# Side-chain changes in a minibinder against a diphthamide synthase domain protein

The target is a diphthamide synthase domain-containing protein, and the sequence used here may cover just one of its domains. The binder is a helical miniprotein of 92 residues.

Target sequence: MRGVAFFSGGKDGLYAVYLAENMGIRVDQLLILKTSIGVSPHWENVDAIRKIAMSMNRSLLFFDMAKGTEALAHFVSKLGVDYVIAGDVHLEDHKIWVENLAKDANVKALEPLWGRDSEELAREMLEVGLKWAIIAVDKEKLPRDALGYTFESQEDLDNFLALYDVDPLGEYGEFHTVVLESPLFEMNFSLRIVDIKESGRYYWVKFDLREKSL

Starting binder sequence: SVLYIIHNIVMYIEKGNVDEEMLAMMLDDLDEAVKEEENPLIIKLASLLKQYTKGEVSADDLIDVVDEIWKNADDKQRMILRHIRMVLEKLR

Predicted structure:
């Protein structure tokens, strides 16, 4: 069985790939959606996301949402996959959207993280070897100084949750992440912040990924 | 870049269940990217990949060009070339 996974370079999408493959689904294709409206932090950092996909030895596909959801379903239907995979945990509108897309594309939806406890998931991700950094924060939820905070250990998570009263995964948009290390990577990374930006709801970083030896 | 698109195409072909419309779209993307490419060996690899999809050349012909590009590739290019080569070896 084969799958395509929605992907932004963040921990949830990457962990959804990890879990899907443990279920016996080969996920060779990662899909980034380009929104045409406003500034997107993940799109502004797309070169770094290409490095992640290459380190995973996965295809990185782009779809421009200006073409609409019907065109996306047609695109997905032509990938030759059985599943579309997403990393949703609690946002029911997102899960329903993925399910409707899968139906229209004549494939199955898979949400391996759905309904799980956020803190339990974050600890599980660390335990299997994921390490990630905050690259965007909601101005109303987290200070600018939280940008670049890196989760490498259970202690890093404990310290973060002691300082901030937010969802441990940032599931409600409190923060966004990029994965720096993973069991799926052939090459691990360290974060290099190039600039700090502000747009709309978010403070966010323009960054690069520096290669580390495994 | 051209090497990323080539990697996507060879992965798609190796995966199987190739849809002709999807492959044509990926090859169109390759053609657009090639317009800005200056490395003649990378341009040659893109042309040979198109011929490979038509059954006109072998995976070994592609591997030979990948190995030539490798000689002067930087570290980023070498990672992607290694992955392309691994996929092409499965297509032998």
């Amino acid at each position: 069985m084969r799958g395509v996974a929605f992907f932004s370079g963040g921990k949830d999408g990457l962990y959804a790939v990890y879990l899907a493959e443990n279920m016996g689904i080969r996920v060779d294709q990662l899909l980034i959606l380009k929104t045409s409206i406003g500034v997107s932090p993940h799109w502004e950092n797309v070169d770094a996301i290409r490095k992640i996909a290459m380190s995973m030895n996965r295809s990185l596909l782009f779809f421009d949402m200006a073409k609409g959801t019907e065109a996306l379903a047609h695109f997905v239907s032509k990938l030759g996959v059985d599943y579309v995979i997403a990393g949703d945990v609690h946002l029911e509108d997102h899960k329903i959207w993925v399910e409707n897309l899968a139906k229209d594309a004549n494939v199955k939806a898979l949400e391996p993280l759905w309904g799980r406890d956020s803190e339990e998931l974050a600890r599980e991700m660390l335990e299997v070897g994921l390490k990630w950094a905050i690259i965007a924060v909601d101005k109303e939820k987290l200070p600018r100084d939280a940008l670049g905070y890196t989760f490498e250990s259970q202690e890093d998570l404990d310290n973060f949750l002691a300082l901030y009263d937010v969802d441990p995964l940032g599931e409600y948009g409190e923060f966004h992440t990029v994965v720096l290390e993973s069991p799926l990577f052939e090459m691990n990374f360290s974060l290099r912040i190039v600039d700090i930006k502000e747009s709309g709801r978010y403070y966010w970083v323009k960054f690069d990924l520096r290669e580390k030896s495994l | 870049s051209v090497l990323y698109i080539i990697h996507n195409i060879v992965m798609y072909i190796e995966k199987g269940n190739v849809d002709e419309e999807m492959l044509a779209m990926m090859l169109d993307d390759l053609d657009e990217a090639v317009k800005e490419e200056e490395n003649p060996l990378i341009i040659k690899l893109a042309s040979l990949l198109k011929q490979y999809t038509k059954g006109e050349v072998s995976a070994d012909d592609l591997i030979d060009v990948v190995d030539e590009i490798w000689k002067n590739a930087d570290d980023k290019q070498r990672m992607i070339l290694r992955h392309i080569r691994m996929v092409l070896e499965k297509l032998r």

The site spans a target helix bearing D47, R50, K51 and M54, a strand running through S59 and L61, a second helix with F75 and K78, and nearby loops. The binder faces it with helices 1, 2 and 5.

Binding has not been measured, so every structure and outcome here is a computed prediction. Each variant is compared with the parent sequence, meaning the best binder up to that point.

## 1. D67E and H83Y

Which label fits the D67E/H83Y variant: better, worse or tie?

Result: A predicted tie, so the parent sequence stays. Binder position 67 makes no stable contact either way. Y83 keeps histidine's packing on target M54 and E186 and adds M187, but loses its hydrogen bonds as the binder shifts. These gains and losses may cancel.

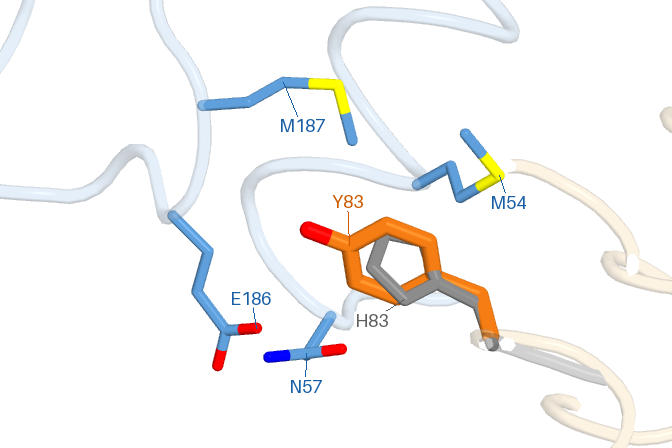
H83Y near target M54, N57, E186 and M187, with the old binder laid onto the new pose, the old side chain gray, the new one orange and the target blue. Dashes in these pictures mark polar contacts in a single prediction; the text follows the consensus of the predictions, so the two can differ.

## 2. Y4L

Is it correct to say that the Y4L variant outperforms the parent sequence?

Result: Correct; it is predicted to bind far better, and Y4L is carried forward. Tyrosine touches target R50 and M54, while leucine also reaches D47 and K51. The binder shifts, and its S1 backbone gains a hydrogen bond to target D47. The smaller leucine probably nestles better among the carbon-rich parts of these side chains.

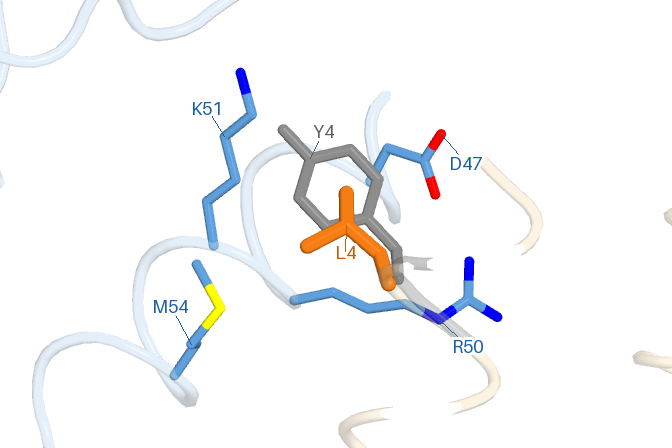
Y4L beside target D47, R50, K51 and M54, with the old binder superimposed on the new pose.

## 3. M11I and K76D

Will M11I and K76D let the binder engage the target more strongly?

Result: Yes, more strongly in the prediction, and both are kept. I11 covers target N57, R58 and S59, as methionine does. K76 only grazes target E211, whereas D76 forms a salt bridge with target K51, which binder M79 now touches too. The new charge pair is a plausible cause, though neither change is tested alone.

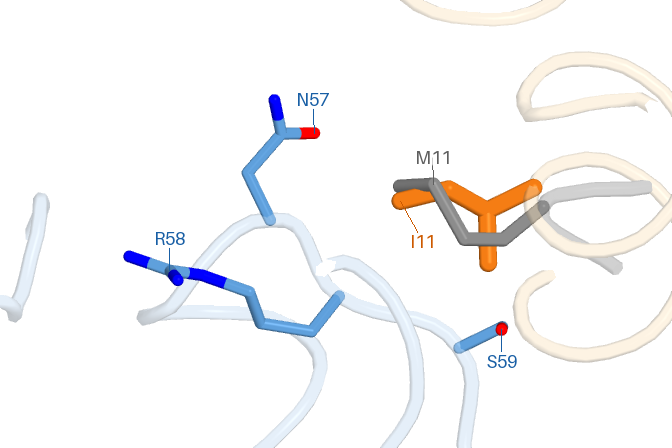
M11I against target N57, R58 and S59.

## 4. L4H and I5E

Would the binder bind better or worse after L4H and I5E?

Result: Far worse, as modelled, and neither is kept. Of leucine's four target partners, H4 retains only R50. E5 replaces isoleucine's packing on that arginine with a salt bridge, and binder S1 loses its hydrogen bond. The added charge pair seems unable to make up for the lost nonpolar packing.

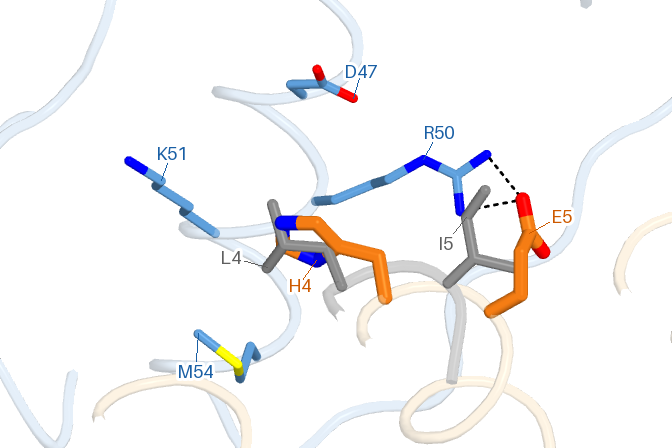
L4H and I5E near target D47, R50, K51 and M54.

## 5. N8S and M86K

Is the N8S/M86K variant better, worse or a tie?

Result: A computed tie, leaving the parent sequence in place. N8 hydrogen-bonds to the backbone of target L60, while the shorter serine merely brushes target R50. K86 turns a marginal contact with target E186 into a salt bridge, which may offset that loss.

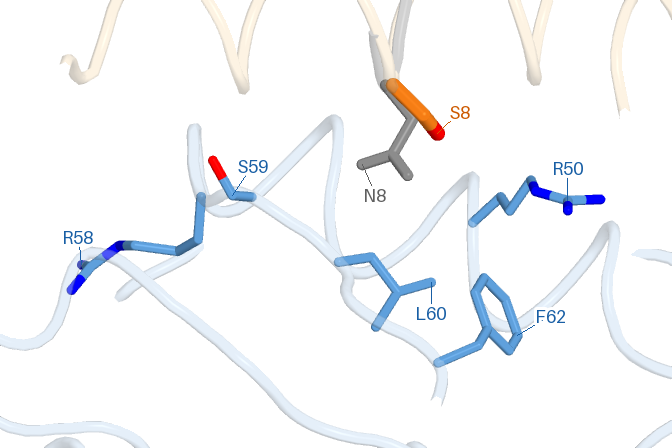
N8S with target R50, S59 and L60.

## 6. M25H and E38D

Does the M25H/E38D variant outperform the parent sequence?

Result: No; predicted binding is on par, and neither is adopted. M25 only skims target F62 and K67, and H25 finds no lasting partner. Binder position 38 lacks one in either form. Both seem too peripheral to matter much.

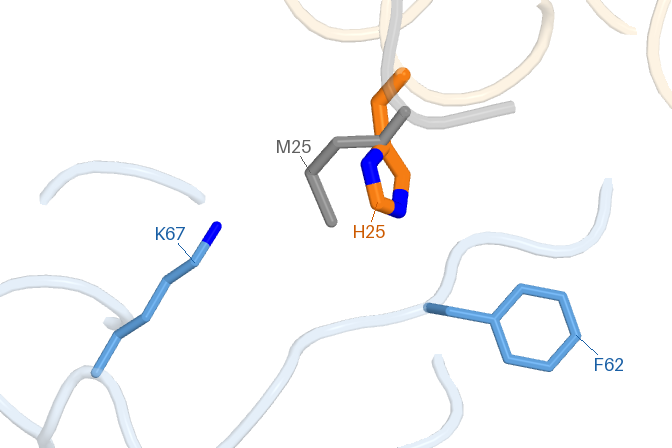
M25H near target F62 and K67.

## 7. E21A and H83D

Will E21A and H83D strengthen the binder's hold?

Result: No, the predicted hold is far weaker, and both are dropped. A21 gives up a faint contact with target K78. H83 rests on target M54 and M187, but D83 pairs with target R50 in a shifted pose. A small acid probably suits the two methionines poorly, although E21A may contribute.

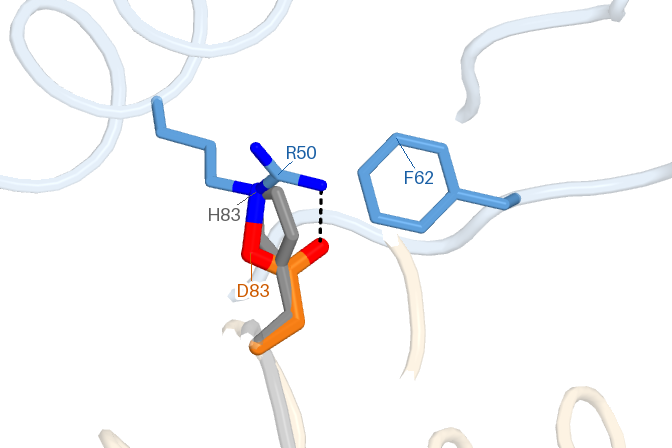
H83D with target R50 and F62, the old binder overlaid on the new pose.

## 8. K15Y and R82L

Would binding be better or worse after K15Y and R82L?

Result: Worse, by prediction, so the parent sequence stands. K15 makes a salt bridge with target D28 and a hydrogen bond to the N57 backbone. Tyrosine trades these for a hydrogen bond to target R2 and added packing on Q29. L82 loses arginine's salt bridge with target E211. Removing two charge pairs likely outweighs the gains.

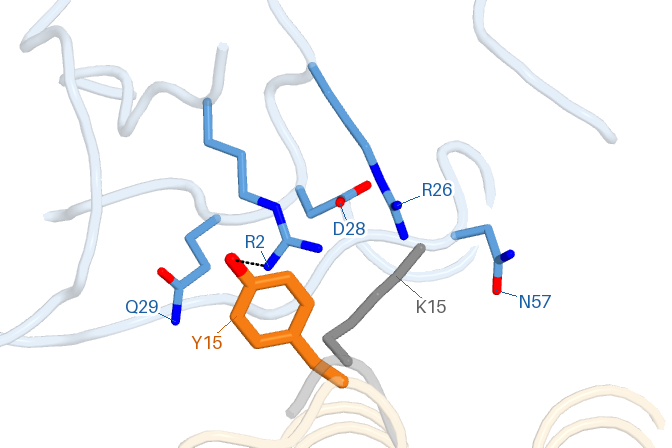
K15Y among target R2, R26, D28, Q29 and N57.

## 9. I11Y and M79I

How does the I11Y/M79I variant rate: better, worse or tie?

Result: Worse in the model, and it is set aside. Y11 keeps isoleucine's partners and adds a hydrogen bond to the backbone of target N57, but binder Y12 and K15 lose some packing. I79 keeps methionine's contacts with target M187 and E211 while losing K51 and M54. Extra bulk at 11, shorter reach at 79, or both could be responsible.

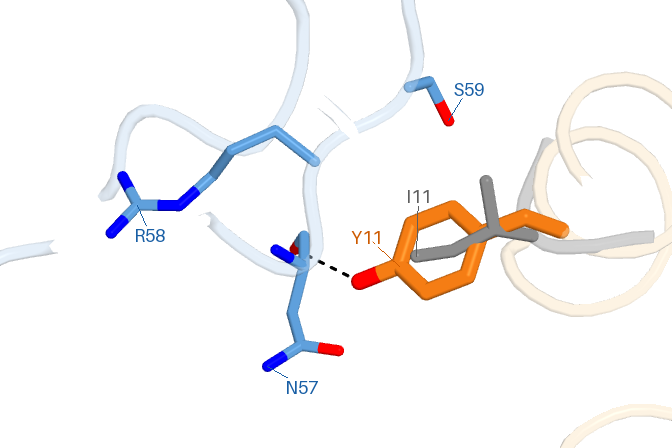
I11Y against target N57, R58 and S59.

## 10. L4I and Y12F

Is it correct that the L4I/Y12F variant outperforms the parent sequence?

Result: Incorrect; it is predicted to underperform and is not kept. I4 touches the same four target residues as leucine, so its contacts reveal no cost. F12 stays on target L61 but loses S59, and binder N8 and I11 also lose packing along that strand. Tyrosine's hydroxyl or leucine's shape may help seat the helix.

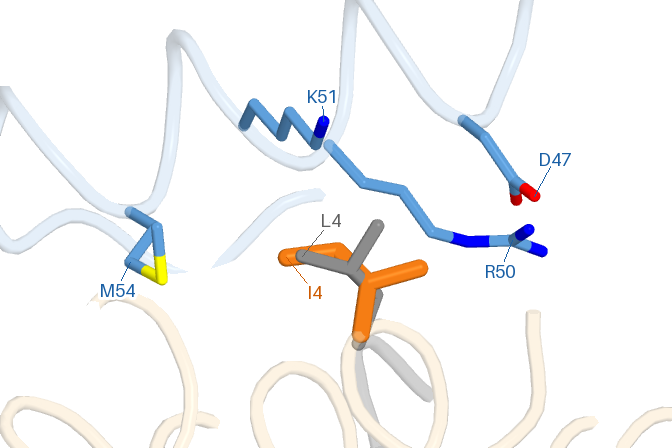
L4I beside target D47, R50, K51 and M54.

## 11. S1K and I80L

Will S1K and I80L make the binder engage more strongly?

Result: No, far less strongly as computed, and both are discarded. K1 loses serine's backbone hydrogen bond to target D47. L80 lies against target M54 as isoleucine does, yet binder D76 and M79 both let go of target K51. Loosening two holds on one target helix may explain the large drop.

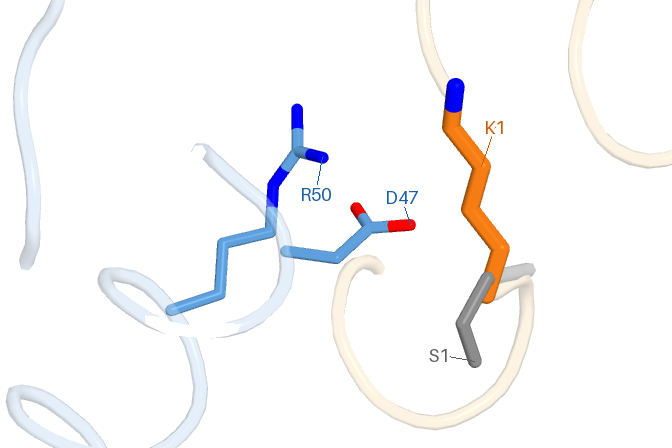
S1K near target D47 and R50.

## 12. H7V and M22I

Would the binder fare better or worse with H7V and M22I?

Result: Better, according to the prediction, and both join the parent sequence. V7 touches target M54 as histidine does, and I22 keeps target F75 while losing L61. Binder H83 gains hydrogen bonds to target N57 and the M54 backbone, though some packing is lost elsewhere. The smaller valine may give H83 room to settle, but its role is not isolated.

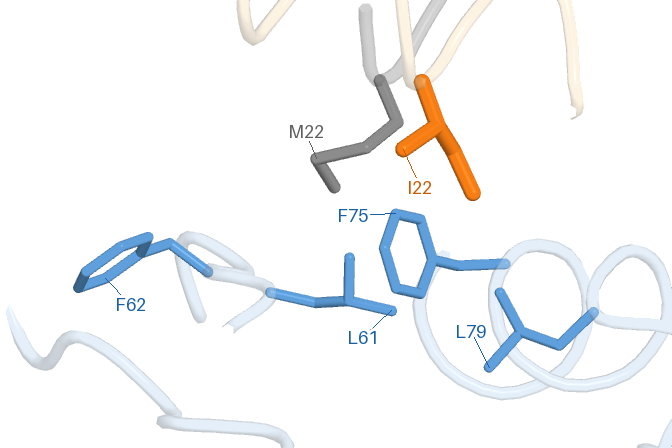
M22I with target L61, F62, F75 and L79.

## 13. I11V and K15Y

Does the I11V/K15Y variant count as better, worse or a tie?

Result: Worse by a large predicted margin, so neither is retained. The binder adopts a different pose. V11 leaves target N57 and R58 and sits on S59 and L61, while Y15 again trades the salt bridge with target D28 for a hydrogen bond to R2. The two original residues probably help fix where helix 1 lies.

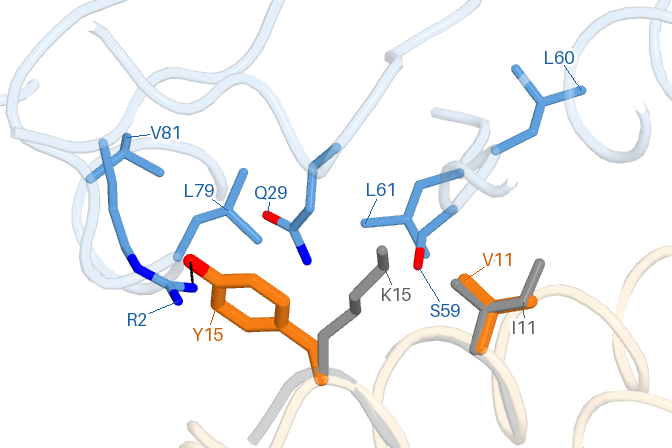
I11V and K15Y near target R2, Q29, S59 and L61, with the old binder laid onto the new pose.

## 14. I22V and M86K

Is it fair to say that the I22V/M86K variant beats the parent sequence?

Result: No; modelled binding is on par, and the parent sequence remains. Valine still reaches target F75. K86 again converts a glancing contact with target E186 into a salt bridge without a net gain, perhaps because water competes for the charges.

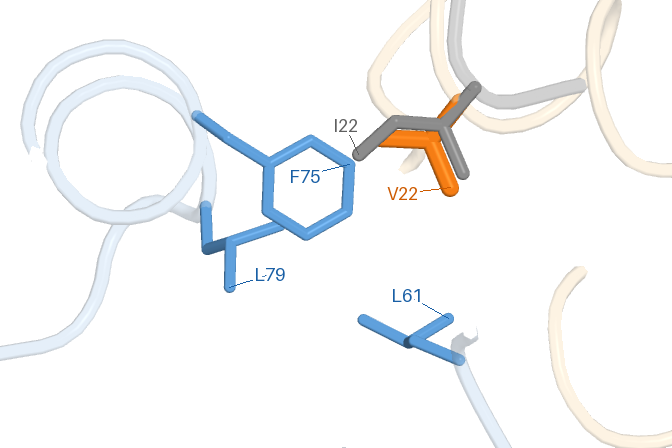
I22V with target L61, F75 and L79.

## 15. S1K and L4K

Will S1K and L4K give the binder a stronger grip?

Result: No, a weaker one is expected, and neither is kept. K1 again forfeits the hydrogen bond to target D47. Leucine packs against target D47, R50 and K51, whereas K4 packs only against R50 and brings a positive charge close to K51. Repulsion probably compounds the lost contacts.

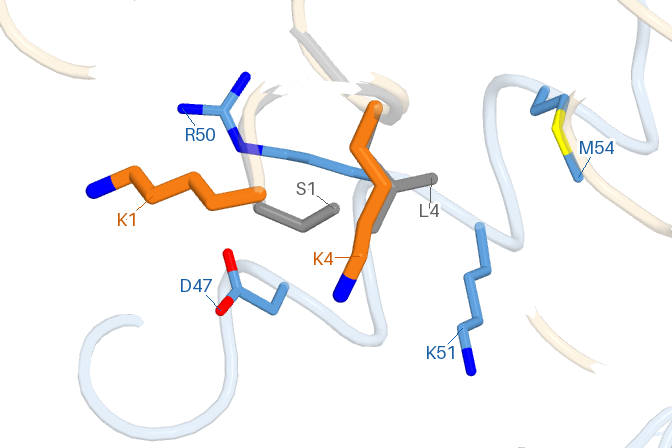
S1K and L4K beside target D47, R50, K51 and M54.

## 16. V7F and M79R

Would the binder bind better or worse after V7F and M79R?

Result: Worse, the prediction suggests, and both are left out. F7 touches target M54 as valine does. R79 abandons target K51, M54 and M187 and forms a salt bridge with E211, while binder R82 loses its own bridge there. Binder H83 also loses its hydrogen bonds. Lost methionine packing and crowding by the new ring are both plausible causes.

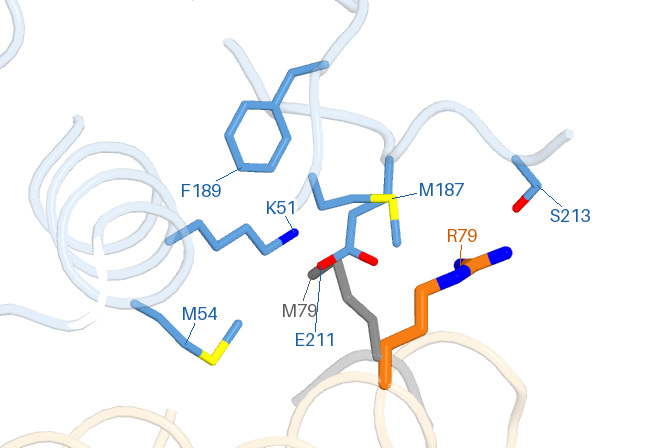
M79R among target K51, M54, M187 and E211.

## The best design

The best design is variant 12, which carries Y4L, H7V, M11I, M22I and K76D. It is predicted to bind far better than the start, with a confidently modelled interface.

Final sequence: SVLLIIVNIVIYIEKGNVDEEILAMMLDDLDEAVKEEENPLIIKLASLLKQYTKGEVSADDLIDVVDEIWKNADDDQRMILRHIRMVLEKLR

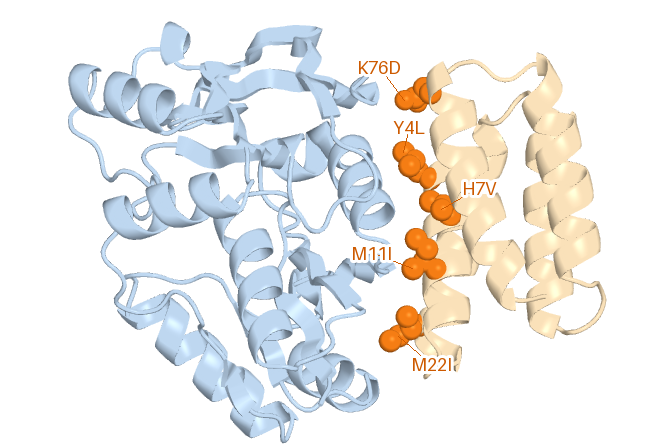
The whole final complex, with the target pale blue, the binder pale orange and side chains that differ from the start as orange spheres.

## What does this target want from a binder?

The predictions favor close packing along the target helix from D47 to M54. Leucine at binder position 4 has the clearest support, since it is the only change tested alone. The favored design also has a small nonpolar residue at 7, serine at 1, an acid at 76 facing target K51, a flexible methionine at 79, isoleucine at 80 and a ring such as histidine at 83.

Along the target strand and loops, the predictions favor binder I11 and Y12 for packing and K15 for pairing with target D28. Either isoleucine or valine at binder position 22 serves against target F75.

They disfavor variants with tyrosine, histidine or lysine at binder position 4, lysine at 1, tyrosine at 15 or aspartate at 83. A new salt bridge appears to be a poor trade when it costs packing around target M54.